# Swapping residues in a nanobody against a Vibrio UPF0225 protein

The target is the UPF0225 protein VR7878_01529 from Vibrio: MKKCPCGSQRHYKNCCQPIHRSPEAAKVPAQLMRARYSAYVLGLVDFIVATYHPSCQAENDRQEIEQGTQTHWTKLAVLGAEDGHHTDEGFVSFKAYFEQNGESYSLQERSRFIRENGRWYYIDGEFTDNDSSFM

The starting nanobody, numbered sequentially along its chain: QVQLQESGGGLVQPGGSLRLSCAASGSSIKNYAVGWYRQAPGKQRELVAAITSDGRTKYADSVKGRFTISRDNAKNTVYLQMNSLKPEDTAVYYCTAIRSRFMVVYWGQGTQVTVSS

Computed backbone of the complex, before any changes:
């Protein structure tokens, strides 16, 4: 059994795969964030599009999302999770690593998630790159 | 898909100035963070300057006070104004655009800057 690409050290079938099959299986924002990262690693563009909040109109961005799955993502570090103003809003901070032309880079984001109709969605994020090798 | 093209490099004497441009095509870069990296022969690429979509800037210590990054979203272009150039600024300069929302990174092909008498 393959380890989950999200870096949890759990098997994929017991970590992100249930969420890839049914996005509502993500019970907290961090689970959805890990599943979205592993979807980028695995090229699961439909899952990535479907887990954006509808207001993001992510179908219009399908080509950029597909380009993101072509980046050589090498590691994910989940740095923390925070509640928002209410129980249907949450934040996850992460650092993602990628390789380009034999060199390693990272980015750091604080991502915002909203729960609607019992299901978590990614909505937006901001770079938190004070210690990032890339802005 | 975004394509980045750098221009404005060249040969300049120490103390001189150059303005690099990073012109984007294919899509708007207004929601991207844009950075300039440089690579001297035999060295790793190093961050020189970066600007977020909302205009916040970051500079390497070696260029603070001499270099200024700016963006003009109407022209889909990011600039690096390089003043008081030194021989150690000699490198290939690369533009990059990243948007973590899409987990996407674009790189330009680079432009050579050579500072020598």
């Amino acid at each position: 059994m393959k380890k989950c690409p999200c870096g949890s050290q759990r098997h994929y079938k017991n970590c992100c795969q249930p969420i890839h099959r049914s996005p509502e299986a993500a019970k907290v924002p961090a689970q959805l964030m890990r599943a979205r990262y592993s979807a980028y690693v695995l090229g699961l563009v439909d899952f990535i599009v479907a887990t954006y909040h509808p207001s993001c109109q992510a179908e219009n961005d399908r080509q950029e999302i597909e380009q993101g799955t072509q980046t050589h993502w090498t590691k994910l570090a989940v740095l923390g999770a925070e509640d928002g103003h209410h129980t249907d809003e949450g934040f996850v901070s992460f650092k993602a690593y990628f390789e380009q032309n034999g060199e390693s880079y990272s980015l750091q984001e604080r991502s915002r998630f909203i729960r609607e109709n019992g299901r978590w969605y990614y909505i937006d994020g901001e770079f938190t790159d004070n210690d990032s090798s890339f802005m | 898909q975004v394509q980045l093209q750098e221009s404005g490099g060249g040969l300049v004497q120490p103390g001189g100035s150059l303005r690099l441009s990073c012109a984007a095509s294919g899509s708007s870069i207004k929601n991207y963070a844009v950075g300039w990296y440089r690579q001297a022969p035999g060295k790793q690429r190093e961050l020189v300057a970066a600007i977020t979509s909302d205009g916040r800037t970051k500079y390497a210590d070696s260029v603070k006070g001499r270099f200024t990054i700016s963006r003009d979203n109407a022209k889909n272009t990011v600039y690096l104004q390089m003043n008081s150039l030194k021989p150690e600024d000699t490198a290939v300069y690369y533009c990059t655009a990243i948007r973590s929302r899409f987990m996407v990174v674009y790189w330009g092909q680079g432009t050579q800057v050579t500072v020598s008498s």

All structures here are modeled, and every effect on binding is a prediction drawn from them, not a measurement.

## Valine 104 to leucine

The binder's Val104, in CDR3, rests against the target's Gln67 and Gly68. Does a leucine mutant retain, exceed or fall short of the binding of the reference, meaning the best design so far?

Prediction: It falls short. Leucine only grazes target Glu64 and Gln67, and the binder shifts, suggesting little room for a longer side chain. The starting design remains the reference.

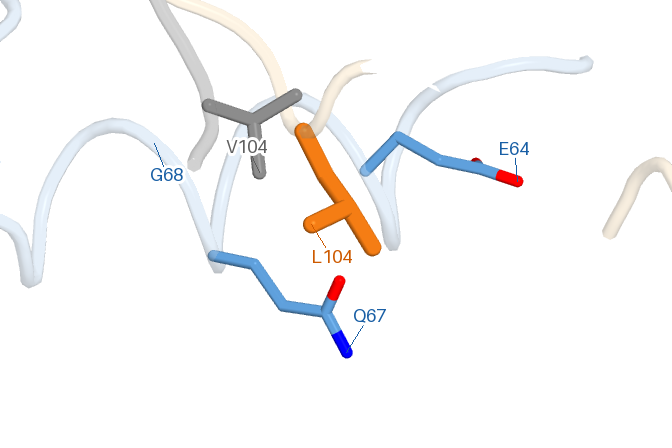
Valine 104 to leucine near Glu64, Gln67 and Gly68, with the old side chain gray, the new one orange and target residues blue. These views use one predicted model apiece and draw its polar contacts as dashes; the description keeps to bonds found in a majority of the models.

## Serine 27 to leucine

The binder's Ser27, in CDR1, just brushes target Glu64. Does leucine make a better binder?

Prediction: No, they are on par. Leucine finds no lasting contact, so its greasy surface probably goes unused.

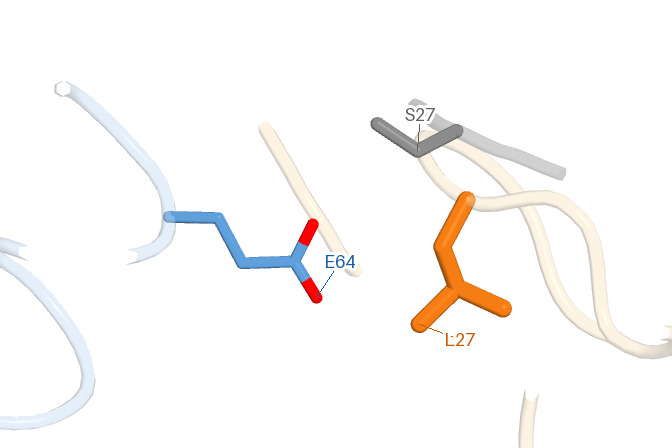
Serine 27 to leucine, with target Glu64.

## Serine 27 to aspartate

The same serine, at the fringe of target Glu64, now gives way to an acid. Is this an upgrade or a downgrade?

Prediction: Neither. Aspartate also has no steady partner. Contacts rearrange in CDR3, but position 27 seems too peripheral to matter much.

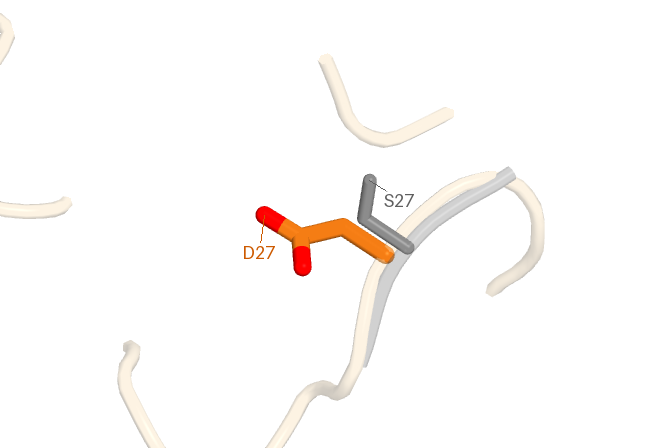
Serine 27 to aspartate, with the old binder overlaid on the new pose and no target residue near enough to draw.

## Lysine 58 to arginine

The binder's Lys58, in CDR2, lightly touches target Asp129, Asn130, Ser132 and Met135. How does binding with arginine compare?

Prediction: It is retained. Arginine hydrogen-bonds to the backbone of target Ser132 and Met135. Bonds to this possibly mobile tail may be worth little.

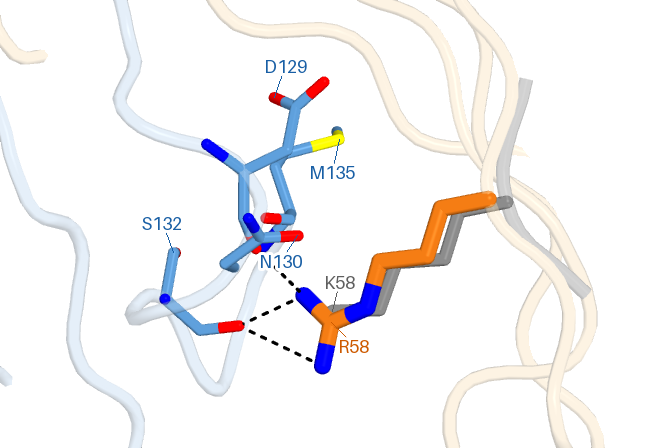
Lysine 58 to arginine, with target Asp129, Asn130, Ser132 and Met135.

## Methionine 103 to tryptophan

The binder's Met103, in CDR3, nestles among the target's aromatic Tyr37, Tyr40, Trp73 and Phe94. Is the tryptophan mutant the better binder?

Prediction: No, the two are level. Tryptophan keeps all four partners and hydrogen-bonds to target Glu109. However, binder Ser100 loses its bond to that glutamate, and binder Phe102 its backbone bond to target Tyr40, so gains and losses may cancel.

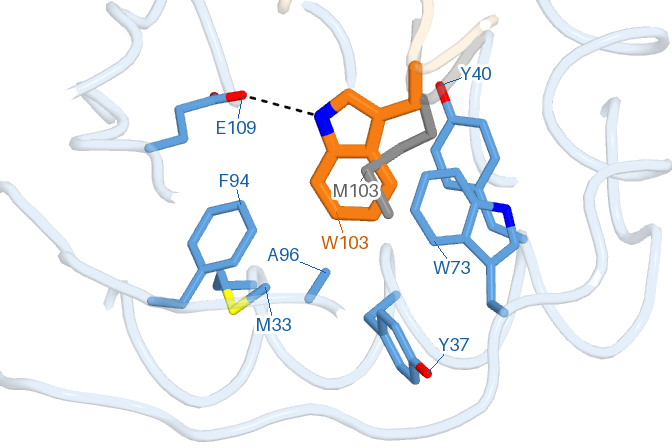
Methionine 103 to tryptophan, with target Tyr37, Tyr40, Trp73, Phe94 and Glu109.

## Phenylalanine 102 to tyrosine

The binder's Phe102, in CDR3, lies against target Tyr52, Asp61, Glu64 and Ile65, while its backbone bonds to target Tyr40. Is tyrosine an upgrade or a downgrade?

Prediction: A sideways move. The hydroxyl bonds to target Asp61, but the ring loses contact with target Tyr52, perhaps an even trade.

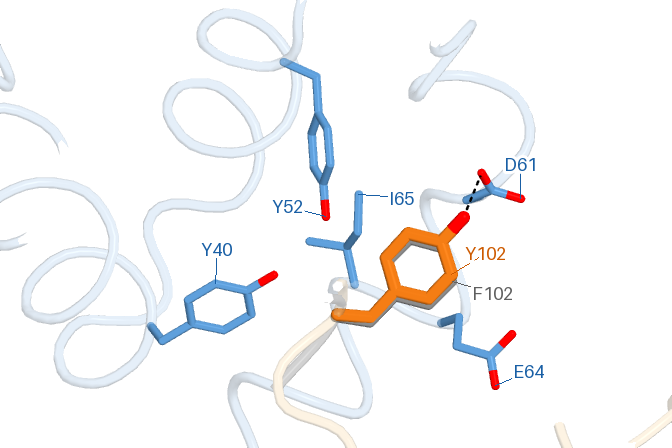
Phenylalanine 102 to tyrosine, with target Tyr40, Tyr52, Asp61, Glu64 and Ile65.

## Arginine 101 to glutamate

The binder's Arg101, in CDR3, touches target Tyr52 and Cys56 and bonds to that tyrosine through its backbone. Does glutamate retain, exceed or fall short of the reference's binding?

Prediction: It falls short. Glutamate forms a salt bridge with target Arg36, but the binder moves and its Phe102 loses the bond to target Tyr40. A negative charge may be unwelcome in this largely acidic site.

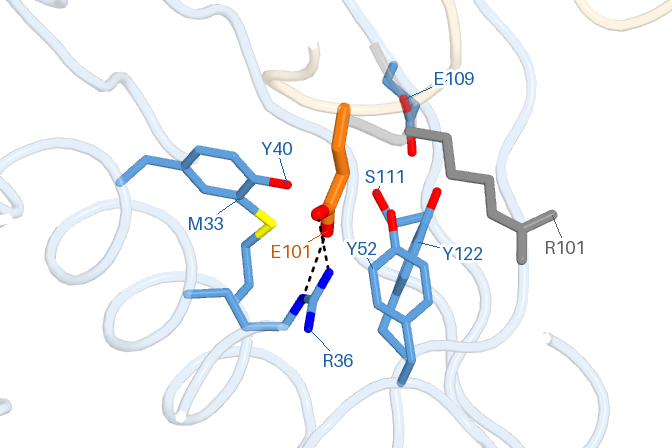
Arginine 101 to glutamate, with target Arg36, Tyr40, Tyr52, Glu109 and Tyr122.

## Serine 100 to aspartate

The binder's Ser100, in CDR3, contacts target Leu107 and Phe127 and hydrogen-bonds to target Glu109. Does aspartate make a better binder?

Prediction: No, they are comparable. Aspartate keeps only a faint touch on target Phe127. New salt bridges from binder Arg99 to target Asp61 and Glu64 may compensate.

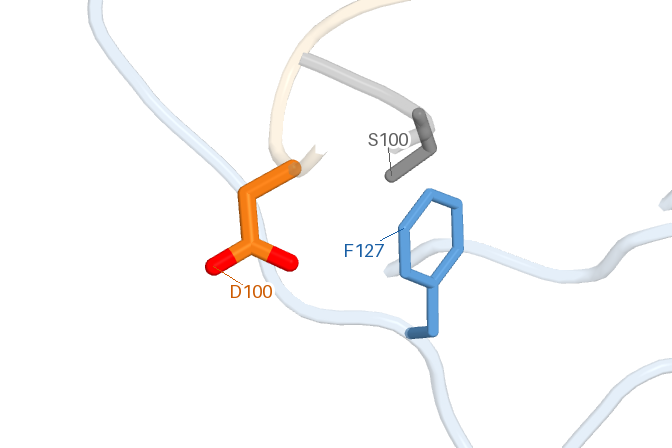
Serine 100 to aspartate, with target Phe127 and the old binder overlaid on the new pose.

## Phenylalanine 102 to histidine

The binder's Phe102 sits between the target's hydrophobic Tyr52 and Ile65 and its acidic Asp61 and Glu64. Is histidine an upgrade or a downgrade?

Prediction: An upgrade, and this mutant becomes the reference. Histidine keeps the backbone bond to target Tyr40 and adds hydrogen bonds to target Tyr52 and Glu64. Binder Arg99, Val104 and Tyr106 now engage that glutamate too. A compact polar ring seems to suit this mixed pocket better than either larger ring.

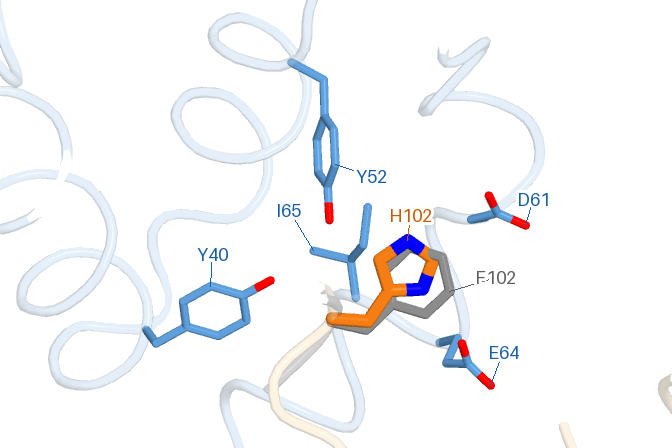
Phenylalanine 102 to histidine, with target Tyr40, Tyr52, Asp61, Glu64 and Ile65.

## Arginine 99 to tyrosine

In the new reference, the binder's Arg99, in CDR3, forms a salt bridge with target Glu64. How does binding with tyrosine compare?

Prediction: It exceeds the reference's, so this swap is carried forward alongside His102. Tyrosine hardly reaches the glutamate, while binder Arg101 gains contact with target Asp124 and a bond to the backbone of target Gly125. The benefit may be indirect, through the loop's shape.

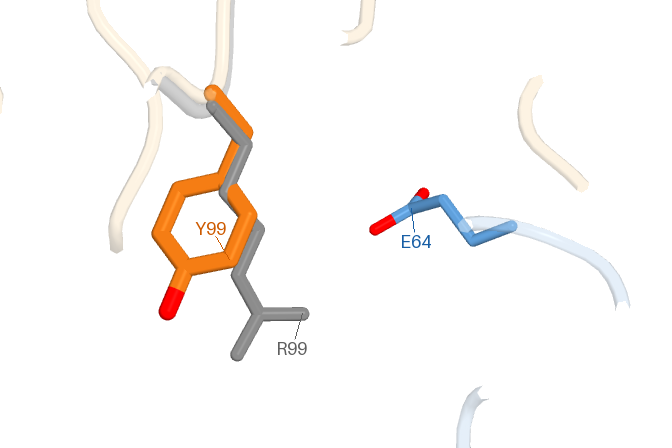
Arginine 99 to tyrosine, with target Glu64.

## Histidine 102 to phenylalanine

The binder's His102 hydrogen-bonds to target Glu64 and touches target Tyr52, Asp61 and Ile65. With Tyr99 in place, does restoring phenylalanine make a better binder?

Prediction: No, a far poorer one. Phenylalanine cannot hydrogen-bond to the glutamate. Binder Tyr32 loses its bond there too, and binder Arg101 lets go of target Glu109 and Tyr122. The benefit of Tyr99 apparently depends on having histidine here.

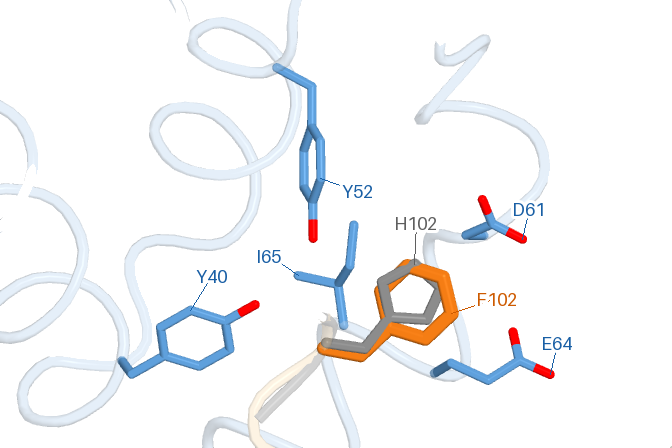
Histidine 102 to phenylalanine, with target Tyr40, Tyr52, Asp61, Glu64 and Ile65.

## Alanine 50 to serine

The binder's Ala50, in CDR2, now only skims target Phe134. Is serine an upgrade or a downgrade?

Prediction: Neither, so alanine stays. Serine brushes target Asp129 and Met135, and its hydroxyl seems to find no firm partner.

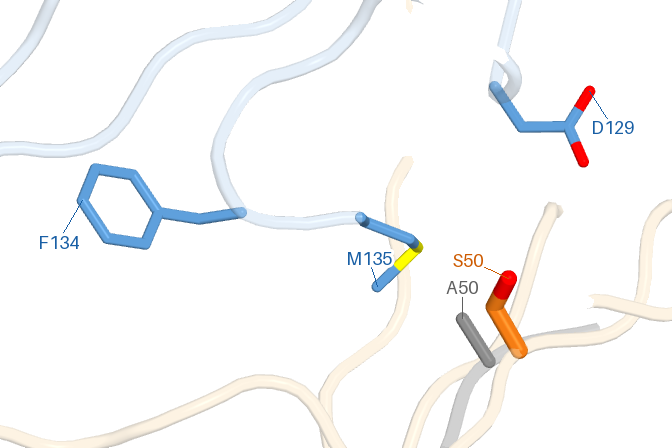
Alanine 50 to serine, with target Asp129, Phe134 and Met135.

## Valine 104 to lysine

The binder's Val104 now leans on the target helix at Glu64 and Gln67. Does lysine retain, exceed or fall short of the reference's binding?

Prediction: It falls far short. Lysine touches target Gln67 but forms no salt bridge with Glu64. Binder Tyr32 loses its bond to that glutamate, and binder Arg101 slips from target Glu109 and Asp124. As with leucine, extra length probably unseats the loop.

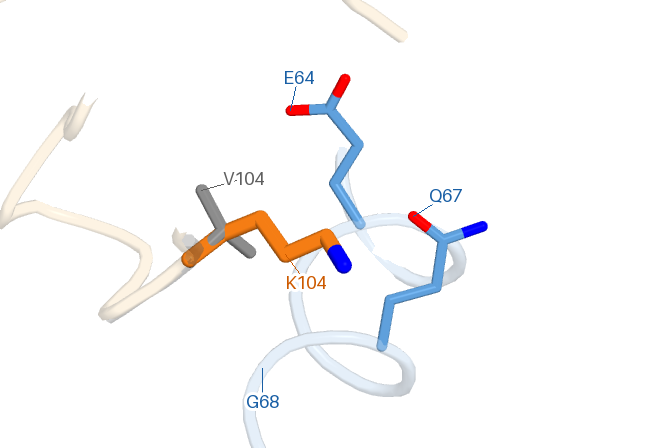
Valine 104 to lysine, with target Glu64, Gln67 and Gly68.

## Tyrosine 99 to aspartate

The binder's Tyr99 makes only glancing contact with target Glu64. Is the aspartate mutant the better binder?

Prediction: No, it is poorer. Aspartate has no stable contact, and binder Tyr32 and His102 both lose their bonds to the glutamate. Charge repulsion may contribute, but since tyrosine also outdoes arginine, its ring may help support the loop.

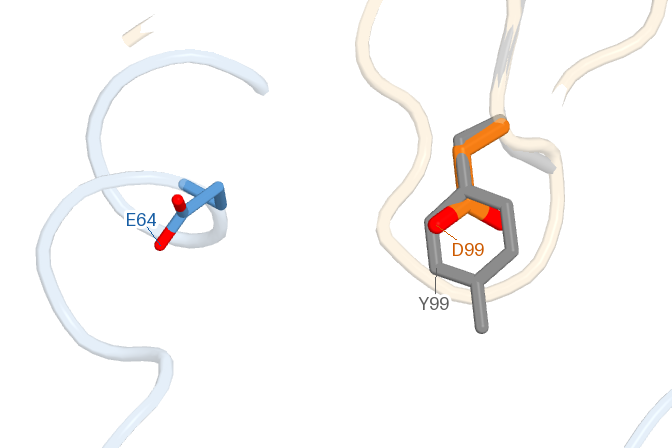
Tyrosine 99 to aspartate, with target Glu64.

## Arginine 101 to tyrosine

The binder's Arg101 lies along target Tyr122, Asp124 and Gly125, bonding to the glycine's backbone. Its own backbone bonds to target Tyr52 and Glu109. Is tyrosine an upgrade or a downgrade?

Prediction: A downgrade. Tyrosine keeps much of the packing and bonds to the backbone of target Ile123, but the bonds to target Glu109 and Gly125 disappear. Together with the glutamate mutant, this suggests that a long, positive side chain fits best.

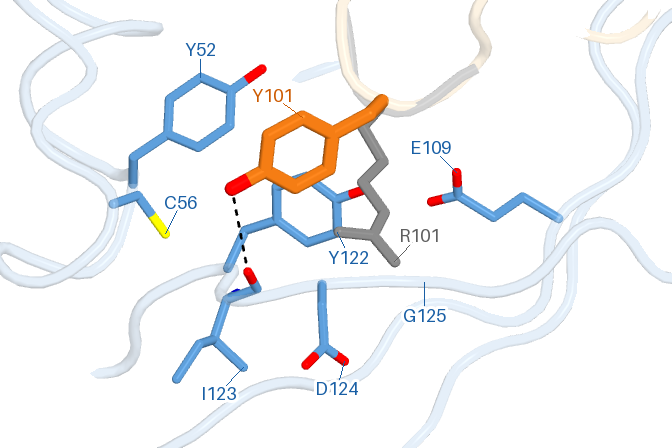
Arginine 101 to tyrosine, with target Tyr52, Glu109, Tyr122, Ile123, Asp124 and Gly125.

## Tyrosine 32 to arginine

The binder's Tyr32, in CDR1, hydrogen-bonds to target Glu64. How does binding with arginine compare?

Prediction: It falls far short. Arginine makes a salt bridge with the glutamate, while the binder's framework Tyr37 loses its bond to the backbone of target Phe134. These changes do not readily explain so large a drop.

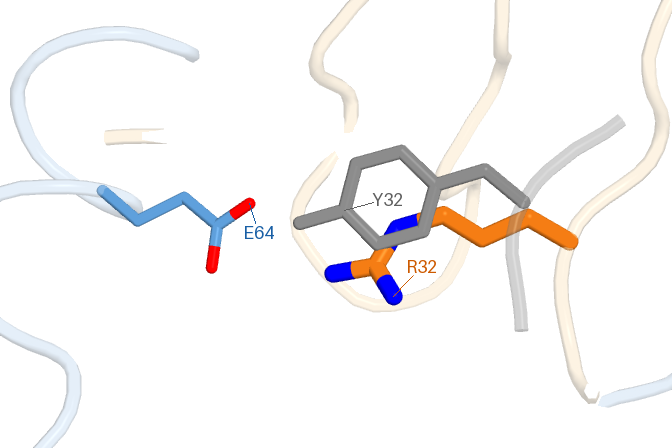
Tyrosine 32 to arginine, with target Glu64.

## What this target wants from a binder

The best design carries two swaps, phenylalanine 102 to histidine and arginine 99 to tyrosine, and is predicted to bind far better than the starting nanobody.

Its sequence: QVQLQESGGGLVQPGGSLRLSCAASGSSIKNYAVGWYRQAPGKQRELVAAITSDGRTKYADSVKGRFTISRDNAKNTVYLQMNSLKPEDTAVYYCTAIYSRHMVVYWGQGTQVTVSS

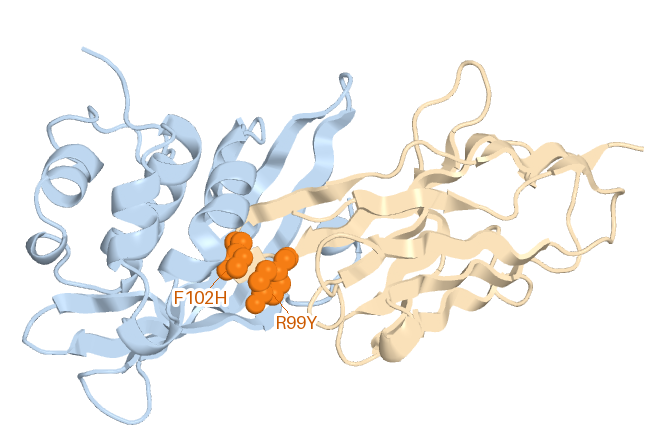
The final complex, with the target pale blue, the binder pale orange and the side chains that differ from the start as orange spheres.

CDR3 carries most of the modeled interface. The predictions favor arginine at binder position 101 beside target Asp124 and Gly125, histidine at 102 in the partly acidic pocket, a large hydrophobic residue at 103 in the aromatic pocket, and compact valine at 104. Target Glu64 is a hub, accepting hydrogen bonds from binder Tyr32, His102 and Tyr106, with tyrosine favored nearby at 99. Binder Tyr37, Ile98 and Trp107 add hydrophobic contacts, though no swap tests them.

Swaps at binder positions 27, 50, 58 and 100 make little predicted difference. The predictions argue against longer side chains at 104, acids at 99 or 101, tyrosine at 101 and arginine at 32. Above all, they favor preserving the fit of CDR3 and the hydrogen bonds around target Glu64 over simply adding salt bridges.